Substitutions in a nanobody against a DUF1428 domain-containing protein

The target was a DUF1428 domain-containing protein from Pseudomonadota: MAYIDGFLIPVRNEDRETYKAHELKWWPFFRDLGAQTLVAGWGDDVPAGKQTDFHRAVDLKDGETVVLAWMTWPDKETRDKAYKSMEERSKDDPDMAPEAMPFDGRRMVWGGFAPLIQEG

The starting nanobody (VHH), numbered sequentially along its chain: ELQLVESGGGLVQAGGSLTVSCAASGFTISKHNMGWSRQAPGKERELVAAISYDGWTYYADTVKGRFTISRDNAKNTLYLQMNSLKPEDTAMYYCAAKSGWLYGYDLSRYPYWGQGTQVTVSG

Here is the predicted structure of the unmutated complex.
């Protein structure tokens, strides 16, 4: 069963295509480091909740849409090694500078999830 | 080689002040999220304060209002100004860093750590 990285990302509506291009630019690098899949969904039918919801999770602002995304890995060890490689690359690569991100990284929510159920 | 070297620790009286420093080499701190954690004898490491690459700060409730995190990009150095010190602030203080491309202030997951500097608050 695959190990999962999950992301919620607030993206300005006018930056939708810039965001897509950003993810597609970096996908081959993650794939070459062992990532199996990348899926990103643009928020379309996302209901408001009473106590919480996707909008509050990322402090969504007017003119933004929440992206739900995930990457899968064969195991946690492969994923952890890949993130170490990304860390080393980031110190010398201006494209990995935080100001190169087409969204506010401080409001991005992300984490790793052990596989619980995989059907399909 | 990436290195973080803490200094400025020592013995200080309760109610006193102390500044600890973390000099970075082998990388530019302006592109990194950084922070301070501490470990008292027999306890787990706990987050004290963090600063993002763009200057957003976080403080643990136990130090809020007394401690100030800051950095000097020209000197490549992170600081923690500690005021109104209490005996329960006695700990080894550690500096940590992580690149800024993936935001987070959970210092336990940061790949780069210093050796620590001891702060002892008496009285």
């Amino acid at each position: 069963m695959a190990y999962i990285d999950g992301f919620l990302i607030p993206v300005r509506n006018e930056d939708r295509e810039t965001y897509k291009a950003h993810e597609l630019k970096w996908w081959p690098f993650f794939r070459d480091l062992g990532a199996q899949t990348l899926v990103a969904g643009w928020g379309d039918d996302v209901p408001a909740g009473k106590q919480t919801d996707f909008h509050r999770a990322v402090d969504l602002k007017d003119g933004e849409t929440v992206v739900l995304a995930w990457m899968t890995w064969p195991d946690k060890e492969t994923r952890d090694k890949a993130y170490k490689s990304m860390e080393e690359r980031s110190k010398d690569d201006p494209d990995m500078a935080p100001e190169a991100m087409p969204f506010d990284g401080r409001r991005m929510v992300w984490g790793g999830f052990a596989p619980l159920i995989q059907e399909g | 080689e990436l290195q973080l070297v803490e200094s400025g620790g020592g013995l200080v009286q309760a109610g006193g002040s102390l500044t600890v420093s973390c000099a970075a080499s082998g990388f530019t701190i302006s592109k990194h999220n950084m922070g301070w954690s501490r470990q008292a004898p027999g306890k787990e490491r706990e987050l004290v304060a963090a600063i993002s690459y763009d200057g957003w700060t976080y403080y643990a409730d136990t130090v809020k209002g007394r401690f100030t995190i800051s950095r000097d990009n020209a000197k490549n150095t992170l600081y923690l100004q500690m005021n109104s010190l209490k005996p329960e602030d006695t700990a080894m203080y550690y500096c940590a860093a992580k690149s800024g491309w993936l935001y987070g202030y959970d210092l336990s997951r940061y790949p780069y750590w210093g050796q620590g500097t001891q702060v002892t608050v008496s009285g």

Every structure and every effect on binding described here was computed by a predictive model, and none was measured.

Lys31His, in the binder's CDR1, was predicted to be harmless but brought no gain. Neither version could be placed on the target with confidence, so there were no reliable contacts to compare. The starting sequence remained the working design.

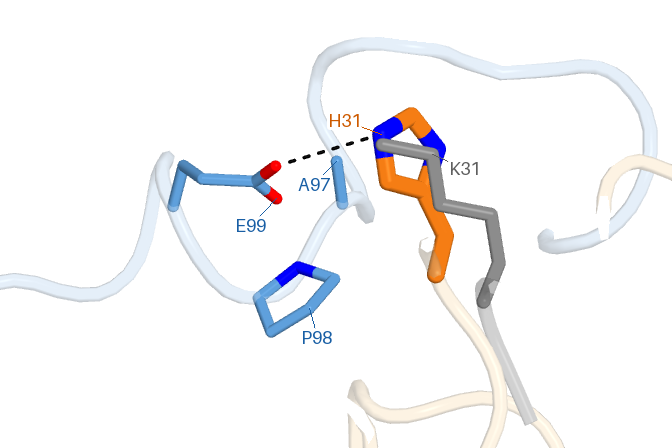
Binder Lys31His, with the old side chain in gray, the new one in orange and target Ala97, Pro98 and Glu99 in blue. Each close-up shows one of several predicted models, with close polar atoms joined by dashes; the discussion ignores those that don't recur across predictions.

Gly100Leu, in CDR3, gave a poorer predicted binder than the starting design and was dropped. Glycine allows backbone shapes that leucine cannot easily adopt, which may have mattered, but the binding mode was too uncertain to tell.

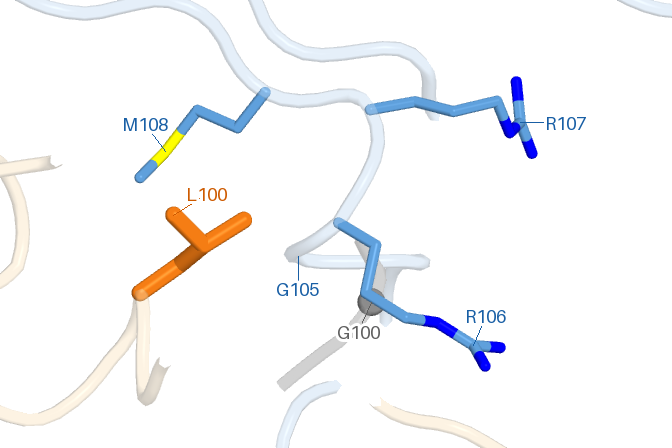
Gly100Leu with target Gly105, Arg106, Arg107 and Met108, the old binder laid onto the new pose.

His32Tyr in CDR1 and Arg109Gln in CDR3 together lowered predicted affinity. The complex was still poorly defined, and the loss could not be assigned to either substitution. Neither was kept.

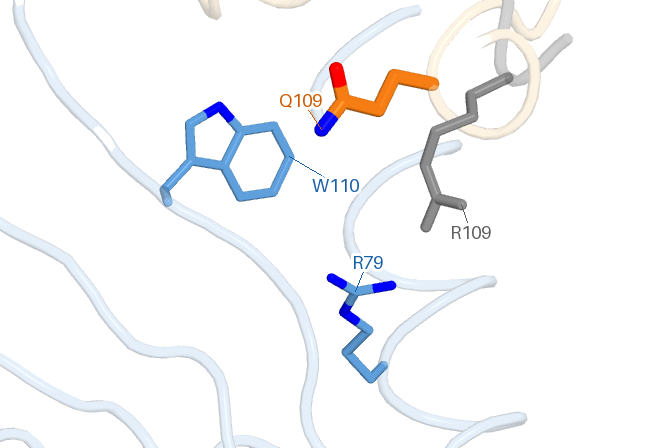
Arg109Gln with target Arg79 and Trp110.

The CDR3 pair Ser99Asp and Leu102Val was predicted to be harmful and was discarded. It added a negative charge and shortened a hydrophobic side chain, but with no trustworthy placement, contacts could not explain the result.

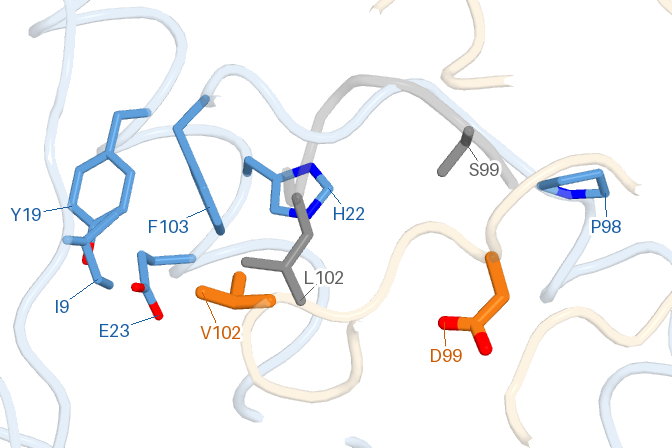
Ser99Asp and Leu102Val with target residues including Tyr19, His22 and Glu23, the old binder laid onto the new pose.

His32Tyr combined with Leu107Pro in CDR3 was a predicted loss, again without a settled binding mode. Both mutants containing His32Tyr had fared worse, but it was never tested alone, and proline could have disturbed the loop by itself.

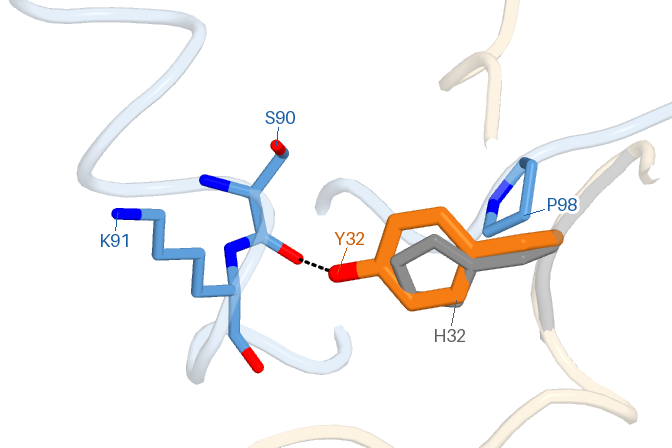
His32Tyr with target Ser90, Lys91 and Pro98, the old binder laid onto the new pose.

The CDR3 mutant Trp101Tyr was predicted to bind more weakly than the starting design. Tyrosine offers a smaller ring and a polar hydroxyl, though the uncertain structures could not show what either residue touched.

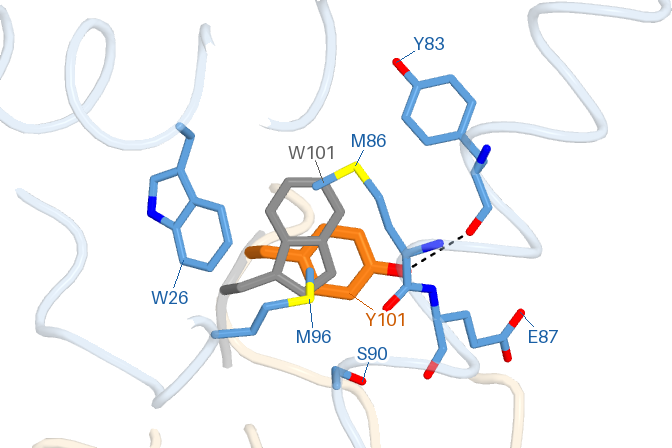
Trp101Tyr with target residues including Trp26, Met86 and Met96, the old binder laid onto the new pose.

Asp54Ser, which removed a negative charge from CDR2, gave lower predicted affinity. No dependable contacts were available to explain it, and the working design was still the starting sequence.

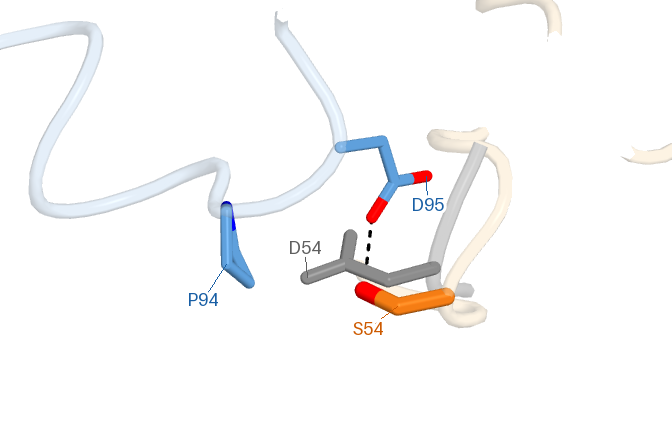
Asp54Ser with target Pro94 and Asp95, the old binder laid onto the new pose.

Tyr53Trp, in CDR2, was predicted to be helpful. The nanobody now took up a well-defined position, with its Trp53 lying against target Pro98 and Glu99. Aromatic rings pack well against proline, and the broader indole may have supplied enough surface to favor one binding mode. This mutant became the working design.

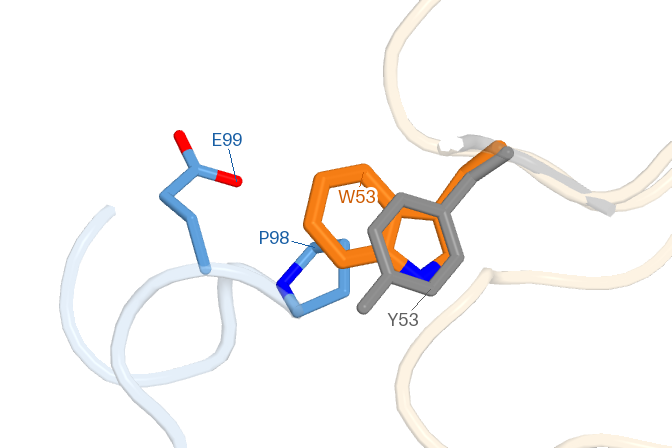
Tyr53Trp with target Pro98 and Glu99.

Adding Gly104Ser in CDR3 gave a predicted gain and was carried forward. The glycine had made no consistent contact with the target, and the serine only grazed target Trp110. So light a touch explains little, and the benefit may instead have come from making the loop less flexible.

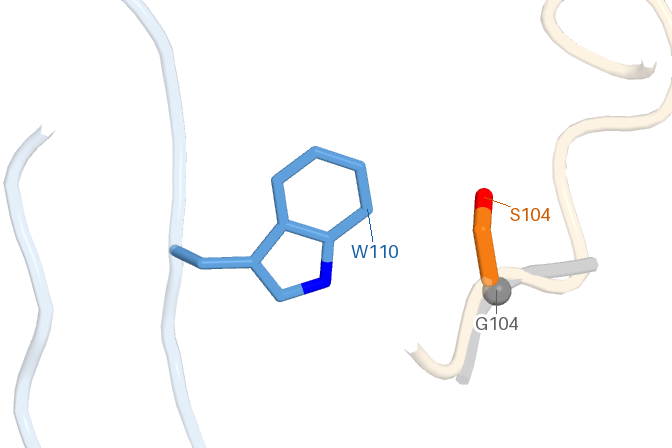
Gly104Ser with target Trp110.

With Ile29Phe in CDR1 and Tyr103Phe in CDR3, predicted affinity was higher, and both joined the working design. Binder residue 29 had no lasting target contact before or after. At binder position 103, phenylalanine kept the packing against target Arg106 and the backbone hydrogen bond to target Trp110, but lacked the tyrosine's contact with target Gly105.

Elsewhere, binder Leu2 came to rest against target Lys91, and binder Thr28 formed hydrogen bonds to that lysine's backbone. Binder Ser99 lost a hydrogen bond to target Glu87, and binder Trp101 lost contact with target Tyr83. Phe29 may have reshaped CDR1 from within, but the two substitutions were not separated, so neither can take the credit.

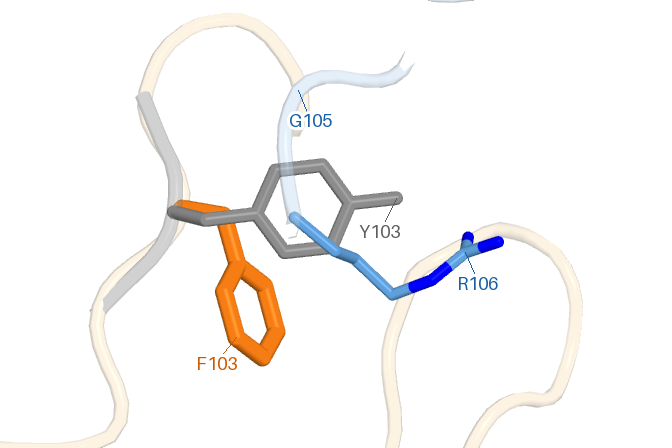
Tyr103Phe with target Gly105 and Arg106.

Tyr112Lys, at the end of CDR3, caused a large predicted loss and was rejected. The tyrosine had leaned on target Lys91, whereas the new lysine found no stable partner. Binder Leu102 also left target Met86, and binder Phe103 lost its backbone hydrogen bond to target Trp110. The return of the binder's Ser99 bond to target Glu87 and Trp101 contact with target Tyr83 did not compensate. A ring probably suits the hydrocarbon stem of Lys91 much better than another flexible, positive side chain does.

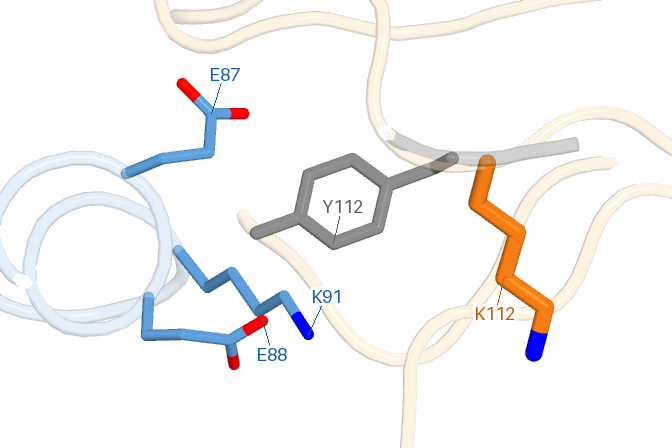
Tyr112Lys with target Glu87, Glu88 and Lys91.

Trp101Leu left predicted affinity about the same, and the working design kept its tryptophan. That residue had nestled among target Trp26, Phe30, Met86, Met96 and Met101. Leucine reached the same group except Phe30 and added target Ala97, while binder Tyr112 gained a hydrogen bond to the backbone of target Glu87. Methionines are flexible, so this hydrophobic pocket can probably adjust to either side chain.

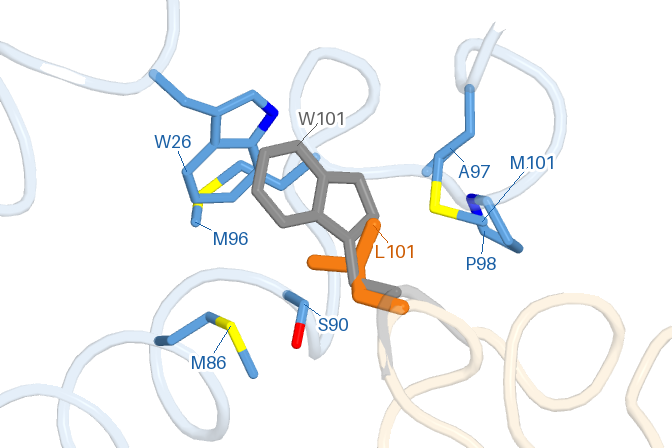
Trp101Leu with target residues including Trp26, Met86, Met96, Ala97 and Met101.

Trp56Tyr in CDR2 together with Trp101Tyr made a poorer predicted binder, and neither was retained. Binder Tyr56 lay against target Arg106 as the tryptophan had. Binder Tyr101 kept the target methionines and both touched and hydrogen-bonded to target His22, but lost target Trp26 and Phe30. Binder Ser99 traded a hydrogen bond with target Ser90 for one with target Glu87. Since Trp101Tyr alone had also been unfavorable, a hydroxyl in this greasy pocket is a plausible cause, although Trp56Tyr may have contributed.

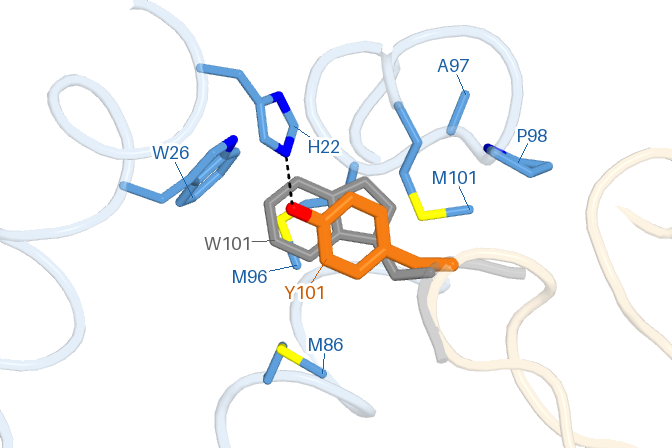
Trp101Tyr with target residues including His22, Trp26, Met86, Met96 and Met101.

Ser104Tyr was predicted to be very harmful, so the serine stayed. Where serine had just brushed target Trp110, tyrosine left the nanobody without a reliable placement. With serine ahead of glycine and far ahead of tyrosine, this position seems to have room for only a small side chain.

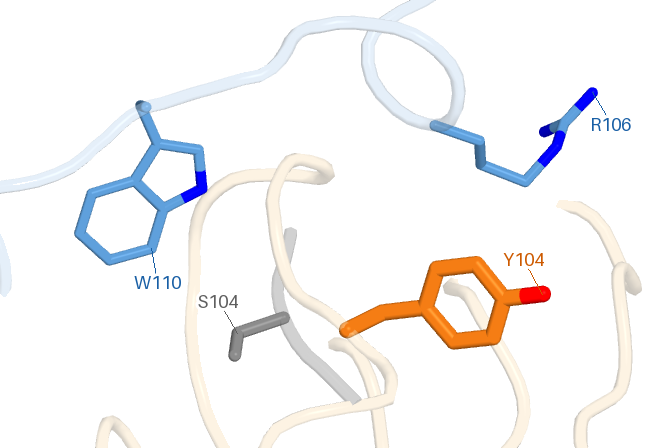
Ser104Tyr with target Arg106 and Trp110, the mutant laid onto the earlier design's pose.

The Gly100Ser mutant was predicted to bind more weakly and was set aside. Serine pressed against target Pro98, which glycine had only skimmed, but the binder's Trp53, Trp56 and Leu102 lost their contacts with target Glu99, Arg106 and Met86, respectively. Leucine here had also been unfavorable, suggesting that the loop needs glycine's small size or backbone freedom to seat the surrounding residues.

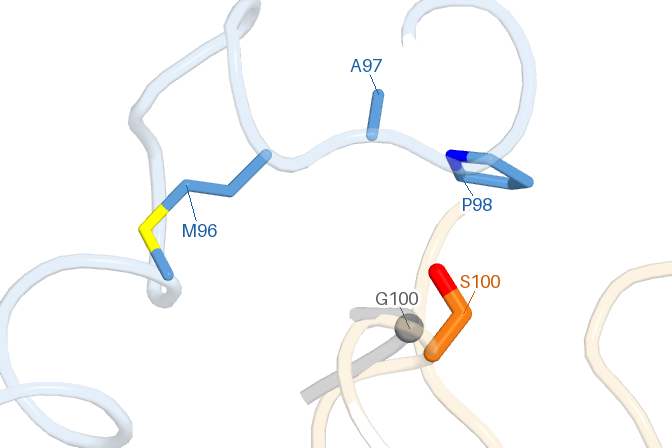
Gly100Ser with target Met96, Ala97 and Pro98.

Tyr112Asn lowered predicted affinity sharply and was not adopted. Asparagine formed a hydrogen bond to target Glu87 but gave up the packing against target Lys91. Both replacements for this tyrosine were costly, which suggests that a polar contact cannot stand in for the ring.

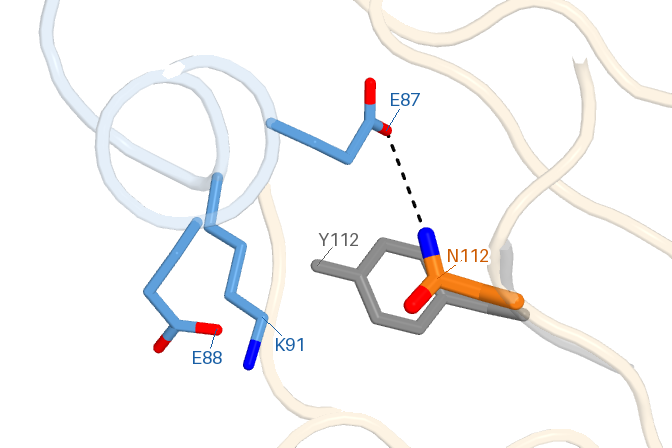
Tyr112Asn with target Glu87, Glu88 and Lys91.

Lys31His, made this time on the current working design, was a predicted gain and was kept. The lysine had touched target Pro98 and Glu99 and formed a salt bridge with the latter. Histidine gave up that bridge and sat against target Ala97 and Pro98, while binder His32 shifted from target Lys91 to Ser90. Exposed salt bridges often contribute little, so a compact ring on this nonpolar patch may have been worth more. The same substitution had made no difference in the starting design, perhaps because it needed a settled interface to act on.

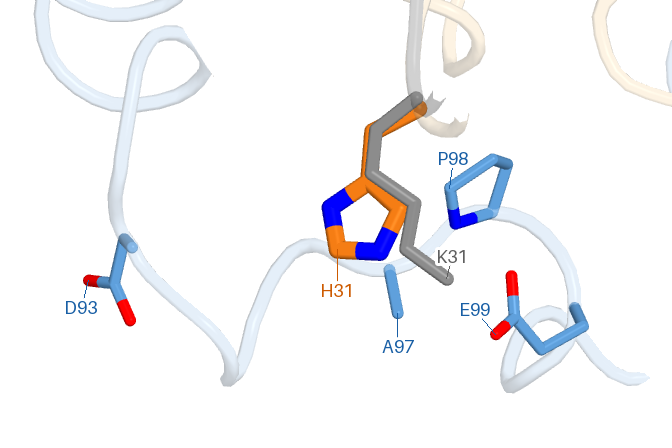
Lys31His with target Asp93, Ala97, Pro98 and Glu99.

Ser99Leu produced a far poorer predicted binder and was dropped. The serine had hydrogen-bonded to target Ser90 and, through its backbone, to target Glu87. With leucine, no convincing complex emerged. Leucine lacks the hydroxyl and probably crowded a spot where the two chains approach closely.

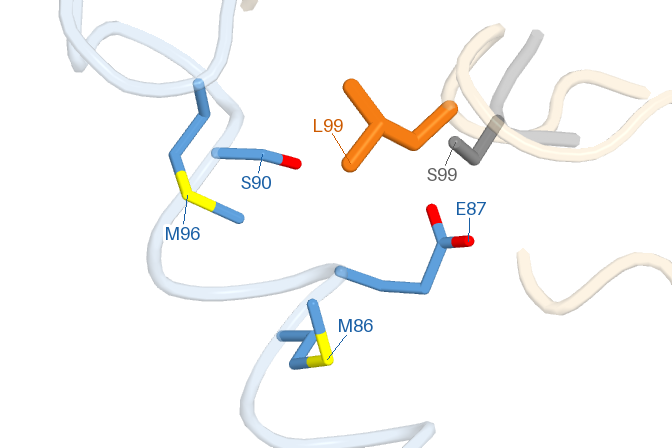
Ser99Leu with target Met86, Glu87, Ser90 and Met96.

The best design overall carried Ile29Phe, Lys31His, Tyr53Trp, Tyr103Phe and Gly104Ser. It had a confidently modelled interface and was a far better predicted binder than the start.

Its sequence: ELQLVESGGGLVQAGGSLTVSCAASGFTFSHHNMGWSRQAPGKERELVAAISWDGWTYYADTVKGRFTISRDNAKNTLYLQMNSLKPEDTAMYYCAAKSGWLFSYDLSRYPYWGQGTQVTVSG

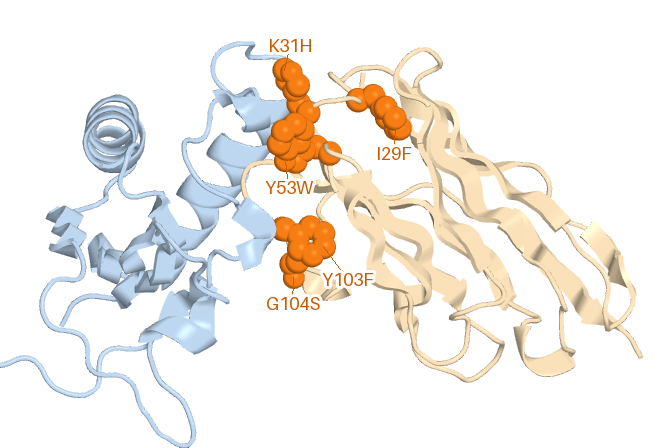
The whole final complex, with the target in pale blue, the binder in pale orange and the side chains that differ from the start as orange spheres.

Against this target, the predictions favor a hydrophobic CDR3 tip. Binder position 101 suits tryptophan or leucine in the pocket formed by target Trp26, Met86, Met96 and Met101. Beside it in the final model, binder Leu102 covered target Tyr83, Met86 and Trp110, and binder Phe103 met target Arg106 while bonding through its backbone to Trp110. The flanking binder residues did best when small: serine at 99, glycine at 100 and serine at 104.

Around that core, the predictions favor rings: binder Trp53 and His31 against target Pro98, and binder Tyr112 against target Glu87 and Lys91. The binder's Leu2, Phe27 and Thr28 also held Lys91, and its Ser52 and Trp56 lay against Arg106. Salt bridges joined binder Asp54 to target Arg106 and binder Lys98 to target Glu87. Of these supporting residues, only Asp54 was substituted alone, with a predicted loss.

The predictions argue most strongly against bulk at binder positions 99 and 104 and against trading the ring at 112 for a charged or small polar side chain. They also disfavor a side chain at 100 and tyrosine at 101, even where these made a new contact with the target.